Q: The target is a PF09986 family protein from Peptostreptococcaceae: MKKPKKLFDKKVICPNCHTEFTTKKPISSRLRILESETDGHRIYKDTSPYLYDMNVCPICGMAFDEKLNNTLYEEDIAKLINYFSNVKDYSHYCEERKIDDAIRISRLALLIADIIDEPHTLKGVQNLKTSWLYREKGDIQNEQKYLTASKIEFEEAFESEDFEYFGLKTHVLYNILSETCRKLDLYEDAAKYYSKLFRCATTPTYMKQKAQNNWLDYNSRE

The starting binder is: DKKFKILFYFFYGKAKKYAKKYNASKELIEEAYEFFKSALNSDKSQLDALLDVIFYLKEFLVKISQ

A model of the two together, with the target as the first chain:
Amino acid sequence: MKKPKKLFDKKVICPNCHTEFTTKKPISSRLRILESETDGHRIYKDTSPYLYDMNVCPICGMAFDEKLNNTLYEEDIAKLINYFSNVKDYSHYCEERKIDDAIRISRLALLIADIIDEPHTLKGVQNLKTSWLYREKGDIQNEQKYLTASKIEFEEAFESEDFEYFGLKTHVLYNILSETCRKLDLYEDAAKYYSKLFRCATTPTYMKQKAQNNWLDYNSRE
Amino acid sequence: DKKFKILFYFFYGKAKKYAKKYNASKELIEEAYEFFKSALNSDKSQLDALLDVIFYLKEFLVKISQ
Repeated sequence: MKKPKKLFDKKVICPNCHTEFTTKKPISSRLRILESETDGHRIYKDTSPYLYDMNVCPICGMAFDEKLNNTLYEEDIAKLINYFSNVKDYSHYCEERKIDDAIRISRLALLIADIIDEPHTLKGVQNLKTSWLYREKGDIQNEQKYLTASKIEFEEAFESEDFEYFGLKTHVLYNILSETCRKLDLYEDAAKYYSKLFRCATTPTYMKQKAQNNWLDYNSRE
Repeated sequence: DKKFKILFYFFYGKAKKYAKKYNASKELIEEAYEFFKSALNSDKSQLDALLDVIFYLKEFLVKISQ
């Protein structure tokens, strides 16, 4: 018996070169969540949807999230992206992906985000999602590197941006940072962000309870 | 090529900015310079070299933020 399809072909428009192309995406009704981790990462039964969050234009190599605003790129930046698109491997990324493909795509998207100076809030999320790909691969060292980069970007966002404008609630960000610092074994920063999470008026009770358990486990390790 | 080097020095500039923000040691700054120089002269494709630079920059941030 043939297994049901888990991917479909979605039409997408490249924000850089405006080419319409087709790329594989998970069928959301066929995703089965096995577990939700405390930093927002979800473990799925079969297909990890995180492999497909970033699109890659097969023509110009632009790596982008569908949820990003269509930012007007400067002519010079667009030319630099097109320079890299002469690497013809990009059409492969429109098909079924393996974890290493998704990781390379995420690294390309982060290169582009740094070149075009994307908001720190968005780069924080992009680095966090890249860390999740490395977690799924079992690469602890690289997971930690991208968790650290995510932490740094989110901390810059606190100083310089209205991160809630980008749809990221304050208590959600405190929860991400507290869990990230715990995973990085940054005790003083973890204590700081757990305290901010507990004191934040909008933090839901279920989130406080889960965070309290994680903090007690972490703080009392033997 | 000239555009590749411009991007390389752009990312090196980011490393120097972070080093100043976190008061990185002179030894760590010199380590970063040698890495960037090595990546610029590598046999890898220009895209792979820039991806290595971004990867290194994140590792550098871990070292200096501790």

A: All complexes here are computer models, and the binding outcomes are predicted from them rather than measured.

Q: Binder L50, in helix 3, rests against target F84 and L111. What's L50F likely to do to binding?

A: Likely diminish it. The mutant has no reliable modelled placement. The ring may be too bulky for a space that suits leucine.

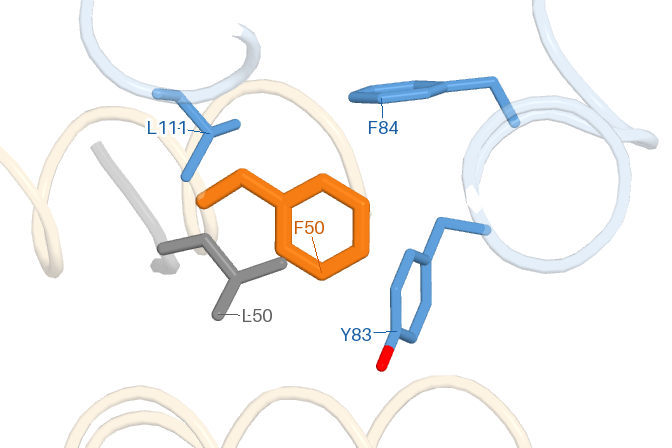
L50F near target Y83, F84 and L111, with the old side chain gray, the new one orange and target residues blue, as in every close-up. In every panel, a dashed line is a polar contact in that particular model; the discussion ignores those that don't recur across predictions.

Q: Binder F55 contacts target N142, K145 and Y146, while binder K58 hydrogen-bonds to target N127 and touches Y146 and A149. How would binding shift with F55L/K58V?

A: It would likely weaken, and the docking becomes uncertain. Valine cannot make lysine's hydrogen bond and leucine covers less surface, but either replacement could be responsible.

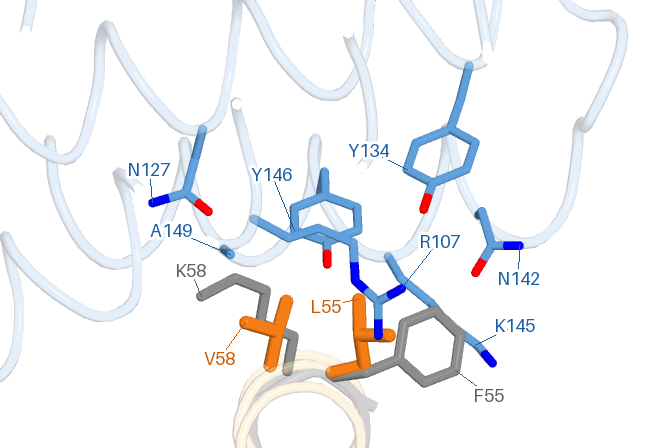
F55L/K58V laid onto the template's pose, near target N127, K145 and Y146.

Q: Binder F11, in helix 1, lies against target L111 and D114. Give a verdict on F11I: tighter, looser or the same?

A: Predicted looser, with no dependable pose. Isoleucine is hydrophobic too, but probably lacks the ring's reach.

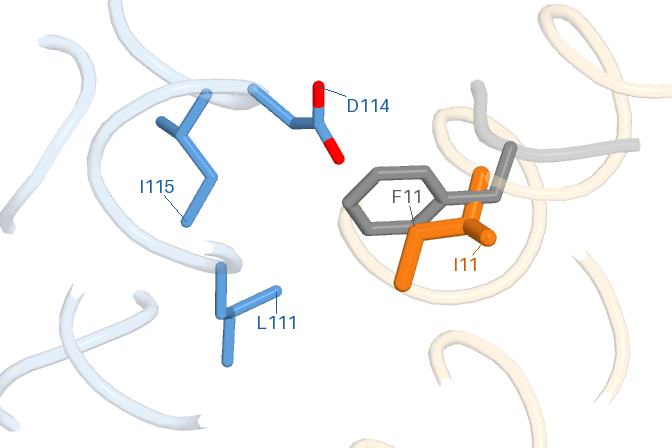
F11I near target L111, D114 and I115.

Q: Binder K14 forms a salt bridge with target D114, close to target K123, and binder L47 touches target F84. Does K14E/L47M strengthen or weaken the complex?

A: It is predicted to weaken it greatly, leaving the placement unresolved. Glutamate would plausibly repel target D114, though methionine may share the blame.

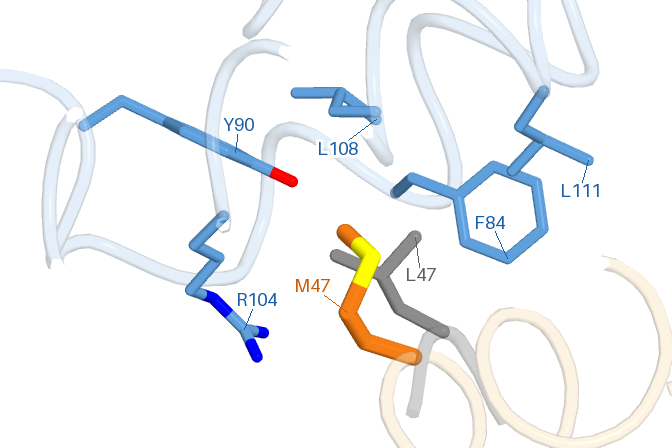
L47M laid onto the template's pose, near target F84, L108 and L111.

Q: Binder L61, in helix 3, touches target I152. Does L61R retain, exceed or fall short of the template's binding?

A: It exceeds it in the prediction and becomes the template. R61 lies against target E156, and the binder shifts, gaining salt bridges from its K14, D48 and D52 to target D117, R107 and K145, respectively. Arginine probably suits this acidic neighborhood, and the new pose may also help.

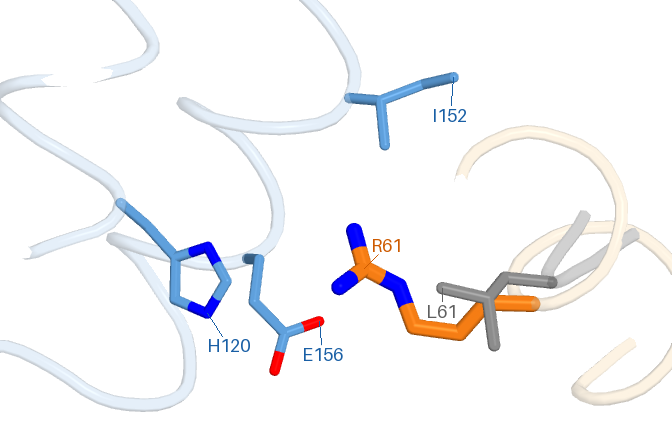
L61R near target H120, I152 and E156, with the old binder laid onto the new pose.

Q: Binder F10 touches target I115, and binder S65 has no consistent partner. What's F10M/S65R likely to do?

A: Likely enhance binding, so both replacements enter the template. M10 keeps the contact with target I115, while R65 forms salt bridges with target E156 and E159. Those bridges are a plausible cause, although neither replacement appears alone.

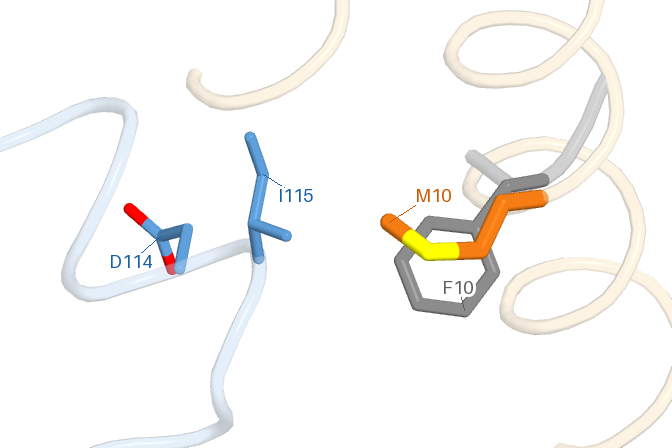
F10M near target D114 and I115.

Q: Binder K14 now hydrogen-bonds to the backbone of target D114 and pairs with D117. Binder L50 touches target L111. How would binding shift with K14I/L50K?

A: It would likely weaken sharply, with no trustworthy docking. The mutant removes a charge from an acidic site and adds one at a hydrophobic site, and either could be costly.

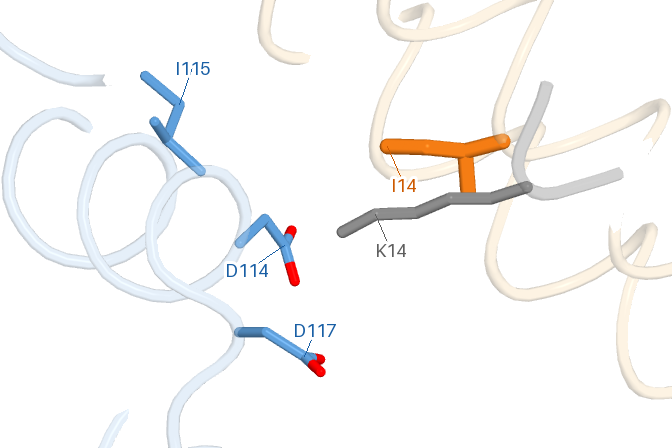
K14I near target D114, I115 and D117.

Q: Binder D52 pairs with target K145, and binder R65 with target E156 and E159. Is D52E/R65K tighter, looser or the same?

A: Predicted about the same, so the template stays. E52 and K65 keep those salt bridges, suggesting that charge matters more here than exact shape.

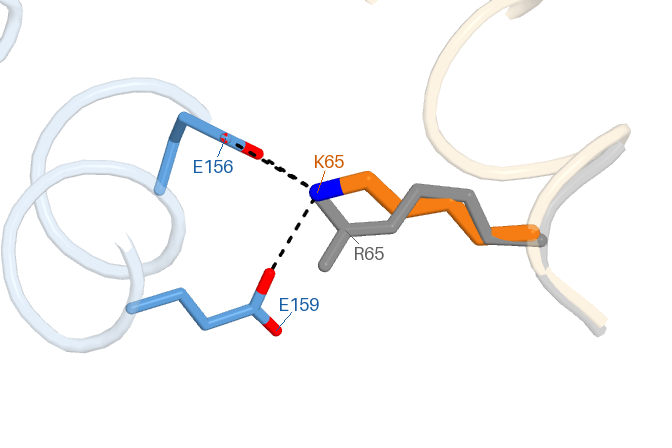
R65K near target E156 and E159.

Q: Binder N23, in a loop, has no regular target contact, while binder R65 bridges the two target glutamates. Does N23G/R65N strengthen or weaken the complex?

A: It weakens it greatly in the model, and the pose is uncertain. Neutral asparagine cannot form those salt bridges, though glycine might also loosen the loop.

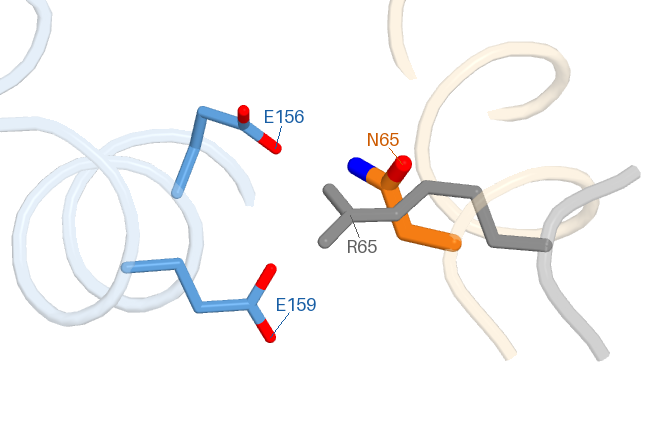
R65N laid onto the template's pose, near target E156 and E159.

Q: Binder K3, in helix 1, only grazes target F84. Does K3I retain, exceed or fall short of the template's binding?

A: It is expected to roughly retain it, and is not kept. I3 meets target K79, and binder Q46 gains contact and a hydrogen bond with target Y83, but binder F11 loses target I115. These changes may cancel out.

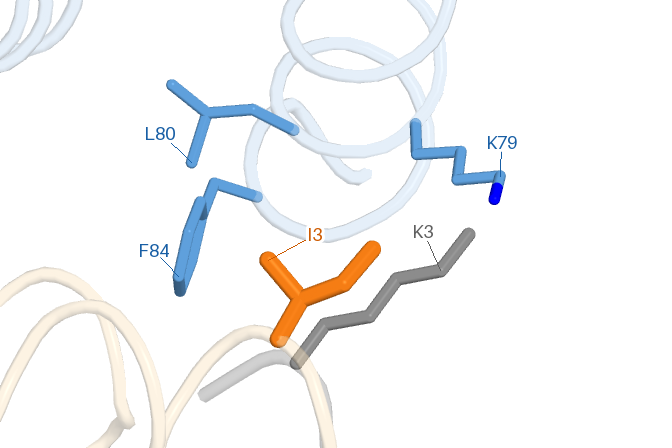
K3I near target K79, L80 and F84.

Q: Binder I54, in helix 3, sits against target L111 and D114. What's I54R likely to do?

A: Likely diminish binding severely, with no credible placement. In this template, a long charged side chain may lack room among its neighbors.

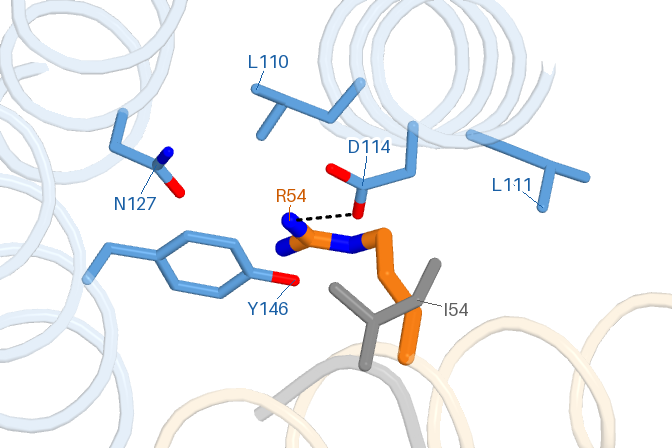
I54R near target L110, L111 and D114.

Q: Binder L50 touches target L111, and binder F55 touches target K145 and Y146. How would binding shift with L50F/F55Y?

A: It would probably weaken a great deal. F50 contacts target F84 instead, Y55 meets target K145 and A149, and binder F11 loses target I115. L50F alone was also unfavorable on the starting binder, so crowding there is plausible, but tyrosine may contribute.

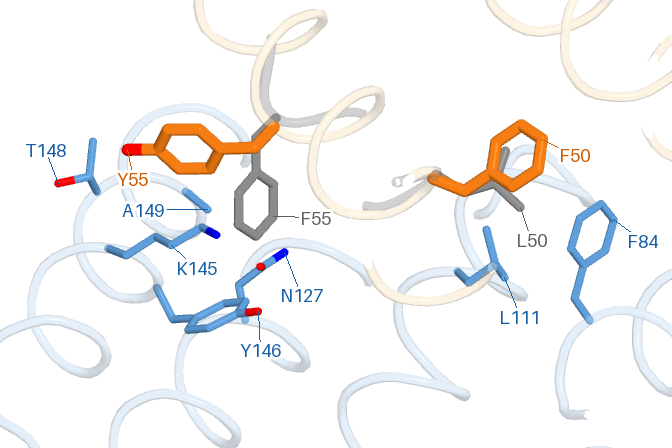
L50F/F55Y near target F84, L111, K145 and A149.

Q: Binder I54 contacts target L111 and D114, and its neighbor F55 contacts target K145 and Y146. Give a verdict on I54R/F55E.

A: Predicted tighter, and this mutant becomes the template. R54 lies along target L110 and L111 and forms a salt bridge with D114. E55 pairs with target R107 and hydrogen-bonds to Y146.

The pose shifts: binder K21 gains salt bridges to target E156 and E159, and binder Y22 hydrogen-bonds to E156, while binder D48, D52 and K58 each lose a bridge. Since I54R alone fared badly, E55 seems to make arginine workable, perhaps by freeing space or balancing charge. How F55E would fare alone is unknown.

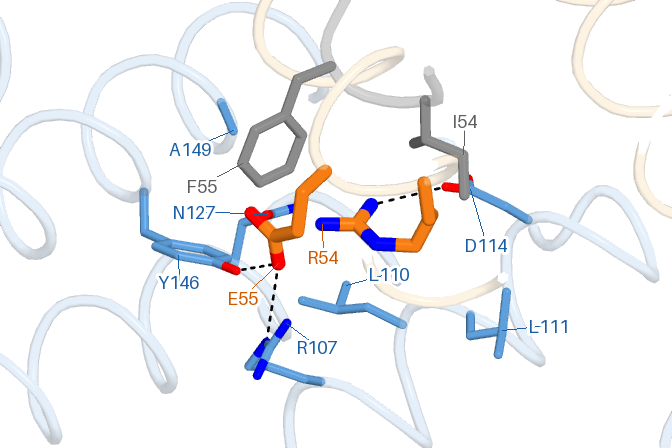
I54R/F55E near target R107, L110, L111, D114 and Y146.

Q: Binder K14 holds target D117 and the D114 backbone, while binder Y18 brushes target H120 and E156. Does K14A/Y18F strengthen or weaken the complex?

A: It is predicted to weaken it greatly. Neither new residue keeps a stable contact, and binder K21 and Y22 lose their links to the target glutamates, despite new salt bridges from binder D52, K58 and E59. Losing lysine may unmoor helix 1, though the missing tyrosine hydroxyl could matter too.

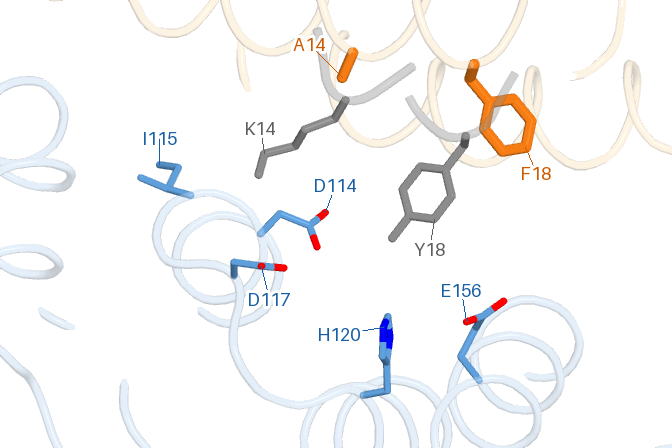
K14A/Y18F near target D114, D117, H120 and E156.

Q: Binder D1 skims target N86, and binder L51 nestles against target R107, L108 and L111. Does D1E/L51F retain, exceed or fall short of the template's binding?

A: It falls short in the prediction. E1 has no lasting contact. F51 keeps leucine's partners, but binder L7, L47 and E59 lose target N82, L108 and K145, respectively. The ring may prop the surfaces apart, though its effect is not isolated.

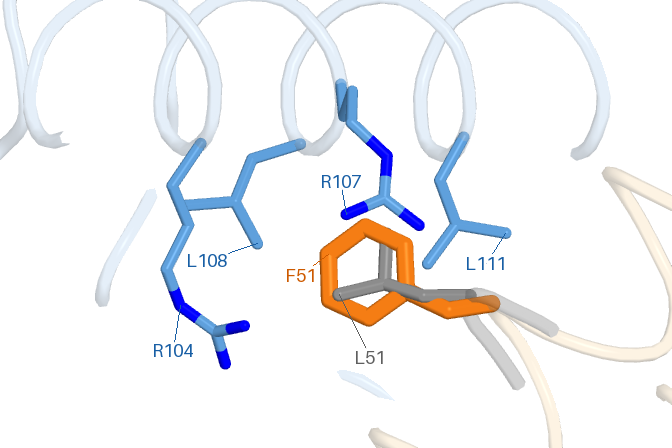
L51F near target R107, L108 and L111.

Q: Binder D1, at the chain's start, has only that faint contact with target N86. What's D1N likely to do?

A: Likely nothing much, so the template stays. N1 touches target N86 just as lightly, and binder L47 gains target Y90. Charge probably matters little at this edge.

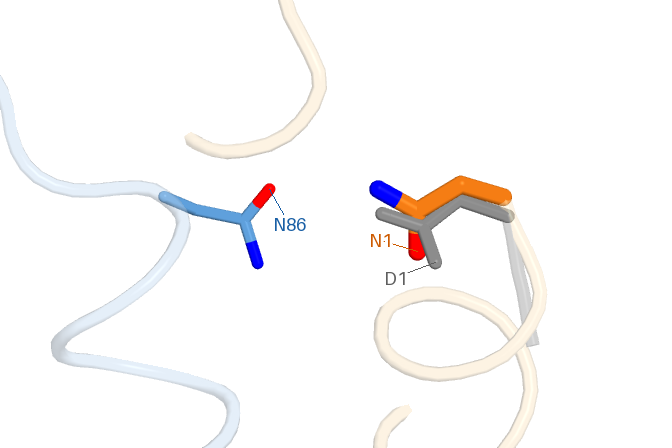
D1N near target N86.

Q: Which design is best overall?

A: The template carrying F10M/I54R/F55E/L61R/S65R, with a confidently modelled interface and far better predicted binding than the start: DKKFKILFYMFYGKAKKYAKKYNASKELIEEAYEFFKSALNSDKSQLDALLDVREYLKEFRVKIRQ

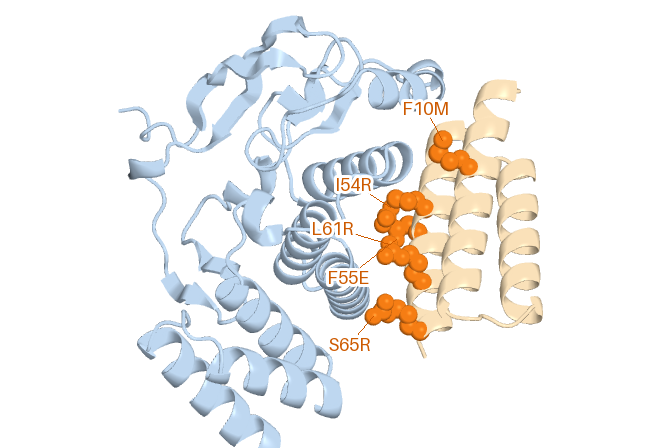
The final complex, with the target pale blue, the binder pale orange and side chains that differ from the start as orange spheres.

Q: What does this target want from a binder?

A: The predictions favor a snug hydrophobic center. Binder L7, M10, F11, L47, L50 and L51 together cover target Y83, L108, L111 and I115, with a ring preferred at 11 and leucine apparently preferred at 50 and 51.

Around that center, they favor complementary charges: binder K14 for target D117, binder R61 for target E153, and binder K21 plus arginine or lysine at 65 for the target's acidic patch around E156. Binder R54 and E55 work as a pair, meeting target D114 and R107, and binder D48 meets target R104.

The models argue against rings at binder 50 or 51, losing the positive charge at 14 or 65, and introducing R54 while F55 remains, though much of this evidence comes from paired replacements. Binder positions 1 and 3 appear tolerant.